Scientist: The target is a DndE family protein from Methanomethylophilus alvi: MIDTMSSKLKLSKVATQQVDALSKVLGLKRNIICRIALGMSVNLENPPNDEKDTSGQEFNQSTIVGVDEMILTALIANQYKCRIDPDKFFSTYVRLEIVRGLDLMYKIYMRINSPTEFMKEICKLA

The starting binder is a nanobody: EVQLVESGGGLVQAGGSLRLSCVASGIVDSINNMAWYRQPPGNERDWVATIFRGDTDYADSVKGRFTVSRDNAKNTLYLQMNSLEPEDTATYYCWDFERDIWGQGTLVTVSS

Predicted starting complex, target first:
């Protein structure tokens, strides 16, 4: 199941640039950047806006979601106030959350410009 | 190779205005994600303003007085500074986040 086309997502070109830039300045792998972005975005009350560009970097579900599909599905469904299509879980819903989360991370880093202070800022909820 | 060059700094009386420019030279498609920072004498570099694709954001200390804008056709970032205060005295730097490059800075001195 998770090895089908639905187990892959492709970011926009802009989001790919954001992942690359954040990976460089934070010294973290791309999948780690995406996992942080996902966590920040699913914590928000409203669902992310649509993003139609899927011409960027591809990721597999196992490197982003791992074993958390059920809890992430519940969190995303709560944002939409309805059940989400499980065939589109990774390729669409997780992708949109990552795109929004990357925007948030990017804006925060542009204001802080310090890896240490950035990590403090995104971790202060823990 | 892309280089950033700031200009427009100088001496101005409190309450006055200046417009800073940051020109990106070299082979540049766009300057979409840029920021202004400033370093007051003897202090650390502080964030001033960000432009991210069309969204702008400002430090509380400059909000309402400073405006960041860009002209992608000229690969130029601007900072319009109004109602300047002596506390705005600093070397102002532009930063291109995507390329992780800084300009050399332009000095702004605001006298009482």
């Amino acid at each position: 199941m998770i090895d089908t086309m639905s187990s892959k997502l492709k970011l926009s070109k802009v989001a790919t640039q954001q992942v690359d830039a954040l990976s460089k300045v934070l010294g973290l792998k791309r999948n780690i950047i995406c996992r942080i972005a996902l966590g920040m975005s699913v914590n928000l009350e409203n669902p992310p806006n649509d993003e139609k560009d899927t011409s960027g970097q591809e990721f597999n579900q196992s490197t982003i979601v791992g074993v958390d599909e059920m809890i992430l599905t519940a969190l995303i469904a709560n944002q939409y106030k309805c059940r989400i299509d499980p065939d589109k879980f990774f390729s669409t819903y997780v992708r949109l959350e990552i795109v929004r989360g990357l925007d948030l991370m990017y804006k925060i880093y542009m204001r802080i410009n310090s890896p240490t202070e950035f990590m403090k800022e995104i971790c202060k909820l823990a | 190779e892309v280089q950033l060059v700031e200009s427009g700094g100088g001496l101005v009386q409190a309450g006055g205005s200046l417009r800073l420019s940051c020109v990106a030279s070299g082979i540049v498609d766009s300057i979409n994600n840029m920021a202004w920072y400033r370093q007051p004498p003897g202090n650390e570099r502080d964030w001033v303003a960000t432009i991210f694709r069309g969204d702008t954001d400002y430090a509380d200390s400059v909000k309402g007085r400073f405006t960041v804008s860009r002209d992608n056709a000229k690969n130029t970032l601007y900072l319009q500074m109004n109602s300047l205060e002596p506390e705005d005295t600093a070397t102002y730097y532009c930063w291109d986040f995507e390329r992780d490059i800084w300009g050399q800075g332009t000095l702004v001195t605001v006298s009482s």

Numbering runs sequentially along each chain, without an antibody scheme. How does the nanobody sit?

Colleague: It lies against two target helices. Every structure and effect on binding here is a prediction model's presumably reasonable guess, not a measurement.

Binder residues N33, T50, F52, W95 and F97 surround the target's M110, and N33, F52 and F97 also touch its Y106. From the framework, Y37 hydrogen-bonds to the target backbone, W47 rests on target R111, and W102 meets target N113. Binder D55 forms a salt bridge with target K107.

Scientist: What does F52M in CDR2 do?

Colleague: It is predicted to destabilize the complex. The phenylalanine lies across target D103, Y106, K107 and M110. Flexible methionine may replace that flat ring poorly, though the mutant has no reliable placement to inspect.

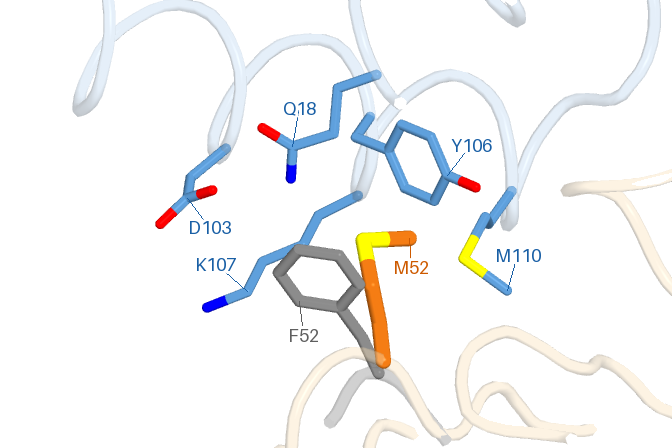
F52M overlaid on the parent's pose near target Y106, K107 and M110, with the old side chain gray, the new one orange and target residues blue. Dashes in these pictures mark polar contacts in a single prediction; the text follows the consensus of the predictions, so the two can differ.

Scientist: And T50F, also in CDR2?

Colleague: A large predicted gain. Threonine reaches only target M110, whereas phenylalanine also covers K107 and R111, probably along the nonpolar stems of those charged side chains. Binder Y37 adds a hydrogen bond to the backbone of target I112, and binder E98 adds one to target Y106. This becomes the parent sequence, on which further swaps are made.

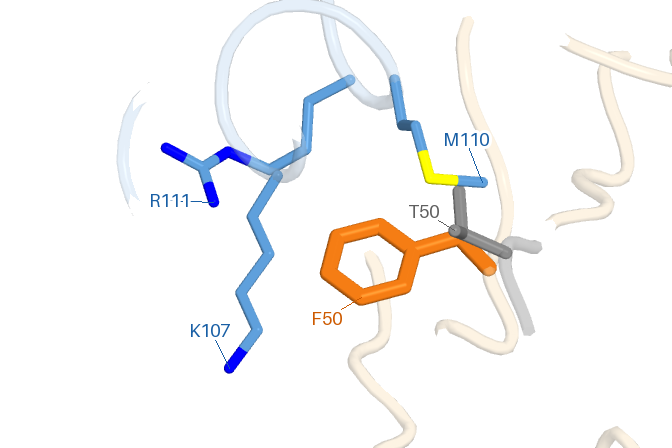
T50F beside target K107, M110 and R111.

Scientist: What about R53K in the same loop?

Colleague: Predicted affinity is higher, and the swap is kept. In the parent sequence, arginine forms a salt bridge with target D103. Lysine preserves it and adds a hydrogen bond to target Q18, which may account for the gain.

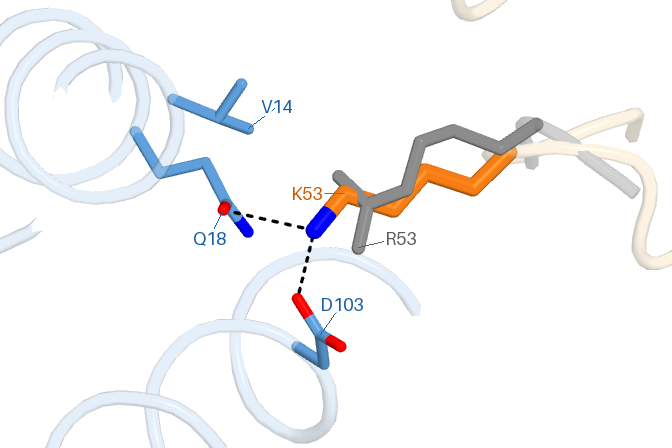
R53K with target V14, Q18 and D103.

Scientist: How does F50L compare?

Colleague: It gives a predicted loss, so F50 stays. Leucine still touches target M110 and R111 but misses K107, suggesting that reach matters as well as hydrophobicity. Packing also disappears between binder Y37 and target N113, and between binder E98 and target Y106.

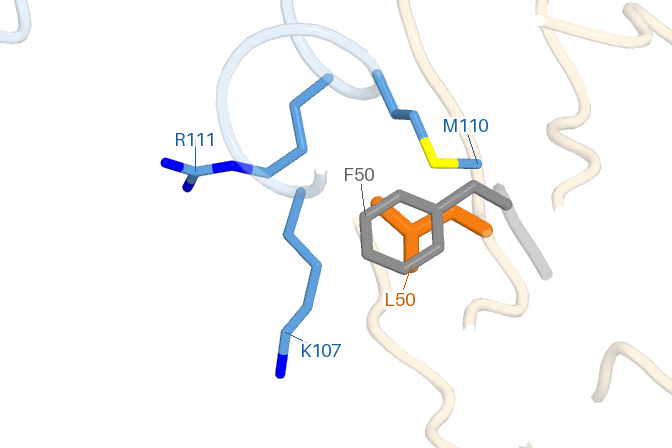
F50L against target K107, M110 and R111.

Scientist: What happens with N33S+F97L, in CDR1 and CDR3?

Colleague: The pair is predicted to stabilize the complex and joins the parent sequence. Serine keeps asparagine's contacts with target Y106 and M110. Leucine gives up target L22 but retains V25, Y106, Y109 and M110, while binder D100 now meets target V25. Smaller side chains may let the loops settle better, but neither swap can be credited alone.

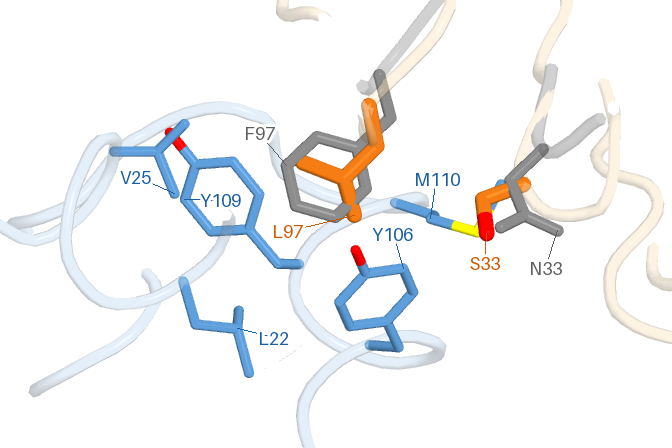
N33S+F97L among target L22, V25, Y106, Y109 and M110.

Scientist: And A35Y+R99P, in those same loops?

Colleague: Predicted affinity is far lower, so both are dropped. A35 only grazes target M110, as R99 does target K24, and the mutant cannot be placed with confidence. Tyrosine may crowd the interface, or proline may distort CDR3.

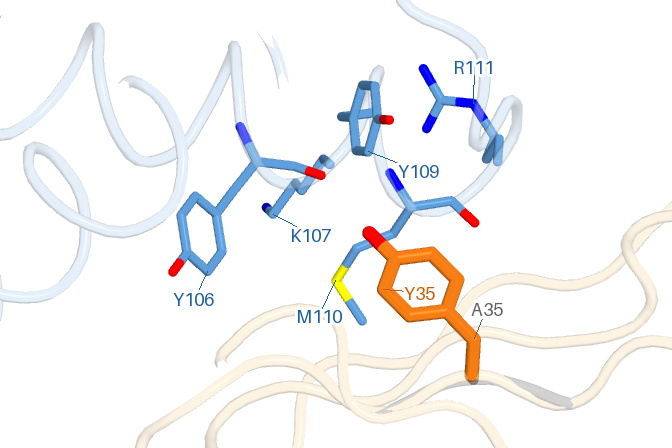
A35Y overlaid on the parent's pose near target Y109, M110 and R111.

Scientist: What about M34Y+I51F, in CDR1 and CDR2?

Colleague: A large predicted loss, leaving the parent sequence unchanged. Both original residues hardly reach target M110, and the mutant has no dependable pose, so contacts explain little. These positions usually face a nanobody's core, where added rings could disturb the fold.

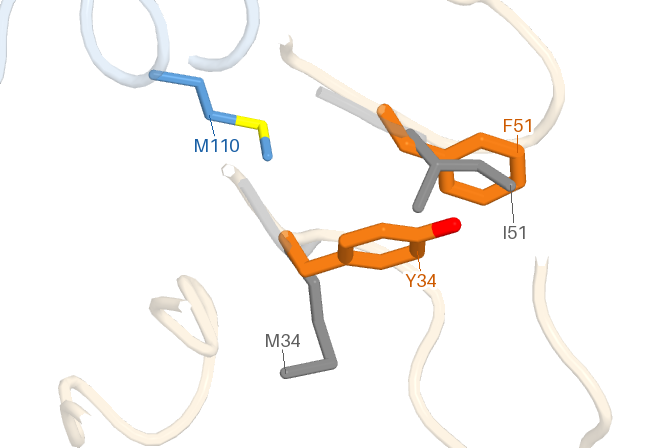
M34Y+I51F overlaid on the parent's pose beside target M110.

Scientist: What does the reversal F50T do in this background?

Colleague: It lowers predicted affinity, and phenylalanine is retained. Threonine keeps target M110 but loses K107 and R111, again suggesting that the ring's breadth matters. Binder Y37 also loses its hydrogen bond to the backbone of target N113, and binder D57 its salt bridge with target R111.

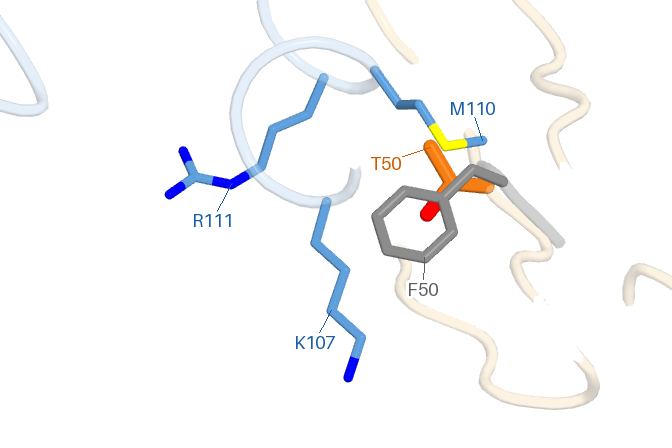
F50T beside target K107, M110 and R111.

Scientist: How does S30T+D55Y fare, across CDR1 and CDR2?

Colleague: It is predicted to destabilize the complex greatly and is discarded. S30 has no consistent partner on the target, while D55 lies against target K107 and pairs with its charge. Tyrosine cannot make that salt bridge, a plausible cause, but this mutant has two swaps and no trustworthy placement.

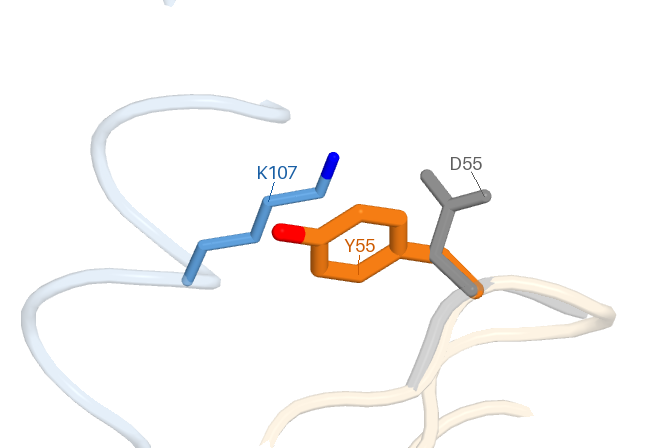
D55Y overlaid on the parent's pose near target K107.

Scientist: And F50Y?

Colleague: Predicted affinity is about the same, so the parent sequence stands. Tyrosine covers target K107, M110 and R111 as phenylalanine does, consistent with either ring suiting this patch. Binder D57 loses its salt bridge with target R111, and binder L97 its contact with target V25, at no evident net cost.

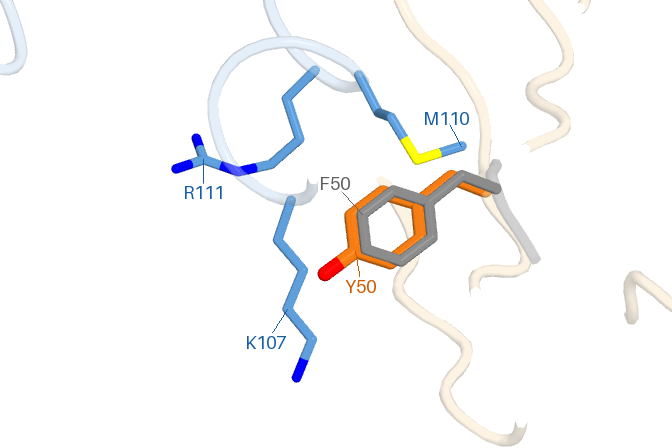
F50Y against target K107, M110 and R111.

Scientist: What does D55T do by itself?

Colleague: It brings a large predicted loss, so aspartate stays. Threonine removes the negative charge facing target K107, and no convincing pose emerges. This single swap shows that the prediction depends on position 55, probably through that salt bridge.

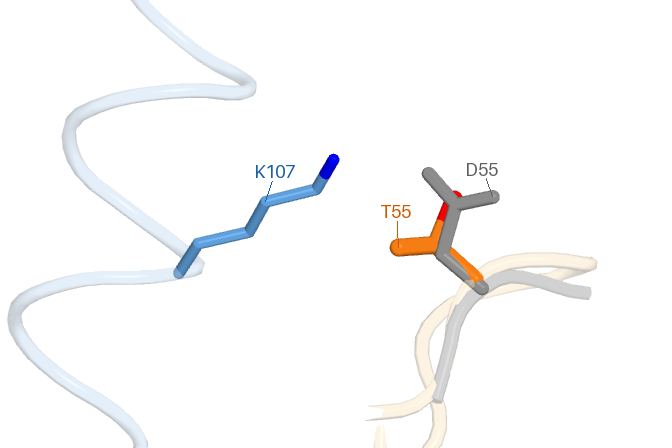
D55T overlaid on the parent's pose beside target K107.

Scientist: What about S33Y+E98N, in CDR1 and CDR3?

Colleague: The pair is predicted to be roughly neutral and is not adopted. Tyrosine touches target Y106 and M110, as serine does. Asparagine keeps glutamate's hydrogen bond to target Y106 and leans on that residue instead of Q17. Binder D55 stops packing against target K107. Each swap may be harmless, or their effects may cancel.

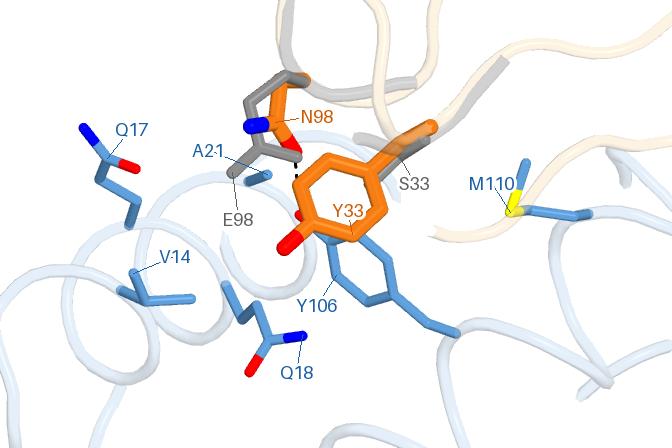
S33Y+E98N near target Q17, Y106 and M110.

Scientist: And A35L in CDR1?

Colleague: Predicted affinity falls sharply, so A35 remains. Alanine just brushes target M110, and the leucine mutant cannot be positioned reliably. Together with the mutant carrying tyrosine here, this suggests there is room only for a small side chain.

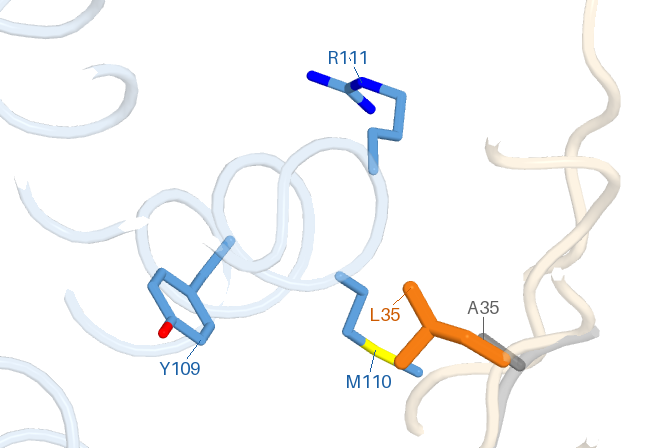
A35L overlaid on the parent's pose near target Y109, M110 and R111.

Scientist: How about W95M in CDR3?

Colleague: That is predicted to destabilize the complex severely, and it is left out. Tryptophan spans target Y109, M110 and N113. Methionine probably cannot fill the space of the double ring, although its own contacts are too uncertain to describe.

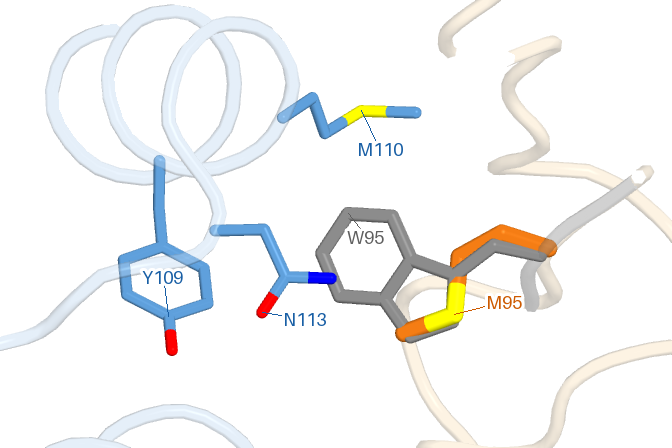
W95M overlaid on the parent's pose beside target Y109, M110 and N113.

Scientist: What comes of F52Y?

Colleague: A predicted loss, so F52 stays. Tyrosine keeps the ring's contacts and adds hydrogen bonds to target Q18 and D103, while binder D57 loses its salt bridge with target R111. F50Y tolerates losing that bridge, so the contacts don't fully explain this. Perhaps the new bonds fail to repay the cost of stripping water from the hydroxyl.

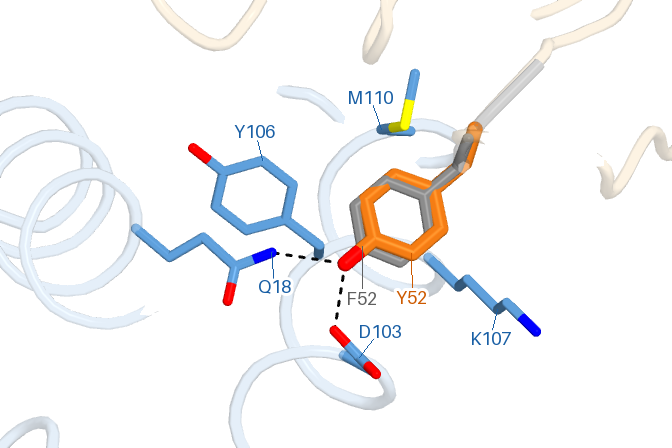
F52Y among target Q18, D103, Y106, K107 and M110.

Scientist: And E98D in CDR3?

Colleague: It is predicted to stabilize the complex and enters the parent sequence. Both acids touch target Q17 and hydrogen-bond to target Y106, so the contacts offer no explanation. The shorter aspartate might sacrifice less flexibility in making the same bond.

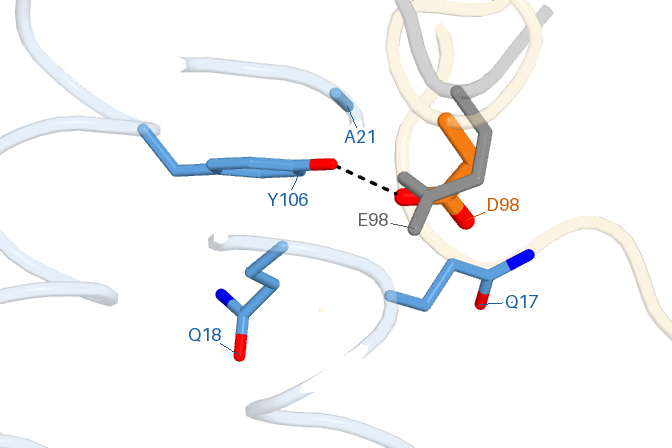
E98D with target Q17, Q18, A21 and Y106.

Scientist: What about S33N+D57Y, in CDR1 and CDR2?

Colleague: Predicted affinity is much lower, and neither swap is kept. S33 touches target Y106 and M110, D57 pairs with target R111, and the mutant has no credible pose. Earlier designs accommodate N33, which casts suspicion on tyrosine's bulk or lack of charge, but the two effects cannot be separated.

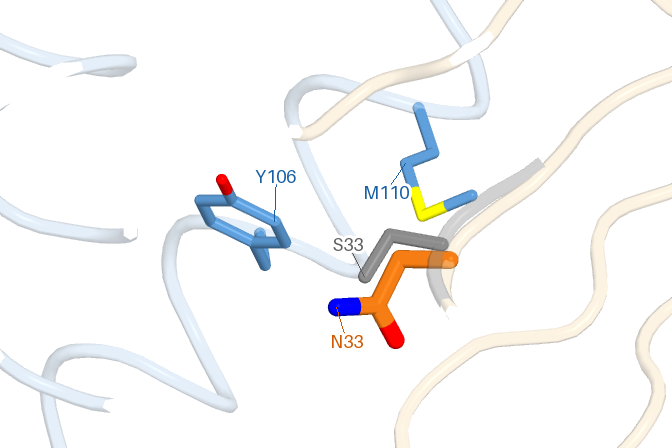
S33N overlaid on the parent's pose near target Y106 and M110.

Scientist: Which design comes out best overall?

Colleague: The one carrying N33S+T50F+R53K+F97L+E98D. It has a confidently modelled interface and a large predicted gain over the start.

Its sequence is: EVQLVESGGGLVQAGGSLRLSCVASGIVDSINSMAWYRQPPGNERDWVAFIFKGDTDYADSVKGRFTVSRDNAKNTLYLQMNSLEPEDTATYYCWDLDRDIWGQGTLVTVSS

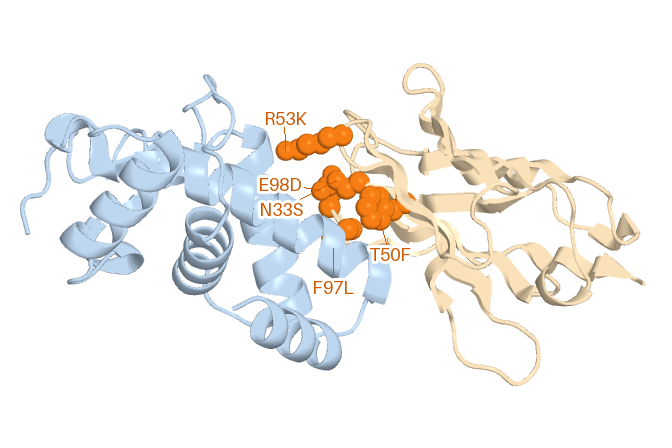
The final complex, with the target pale blue, the binder pale orange and the side chains that differ from the start as orange spheres.

Scientist: So what does this target want from a binder?

Colleague: The predictions favor broad nonpolar cover around the target's M110 and Y106. On the binder, that means phenylalanine or tyrosine at 50, phenylalanine at 52 and tryptophan at 95, with S33 and L97 favored as a pair. Framework residues Y37, W47 and W102 hold the end of that target helix, though no swap tests them.

Around this patch, the predictions favor complementary polar groups: binder K53 facing target D103, binder D55 facing target K107, and binder D98 hydrogen-bonding to target Y106. Binder D57 pairs with target R111, but the need for that bridge is less clear.

They argue against enlarging binder A35, removing the charge at 55, giving up the rings at 50, 52 or 95, adding a hydroxyl at 52, or putting aromatic residues at 34 and 51 together.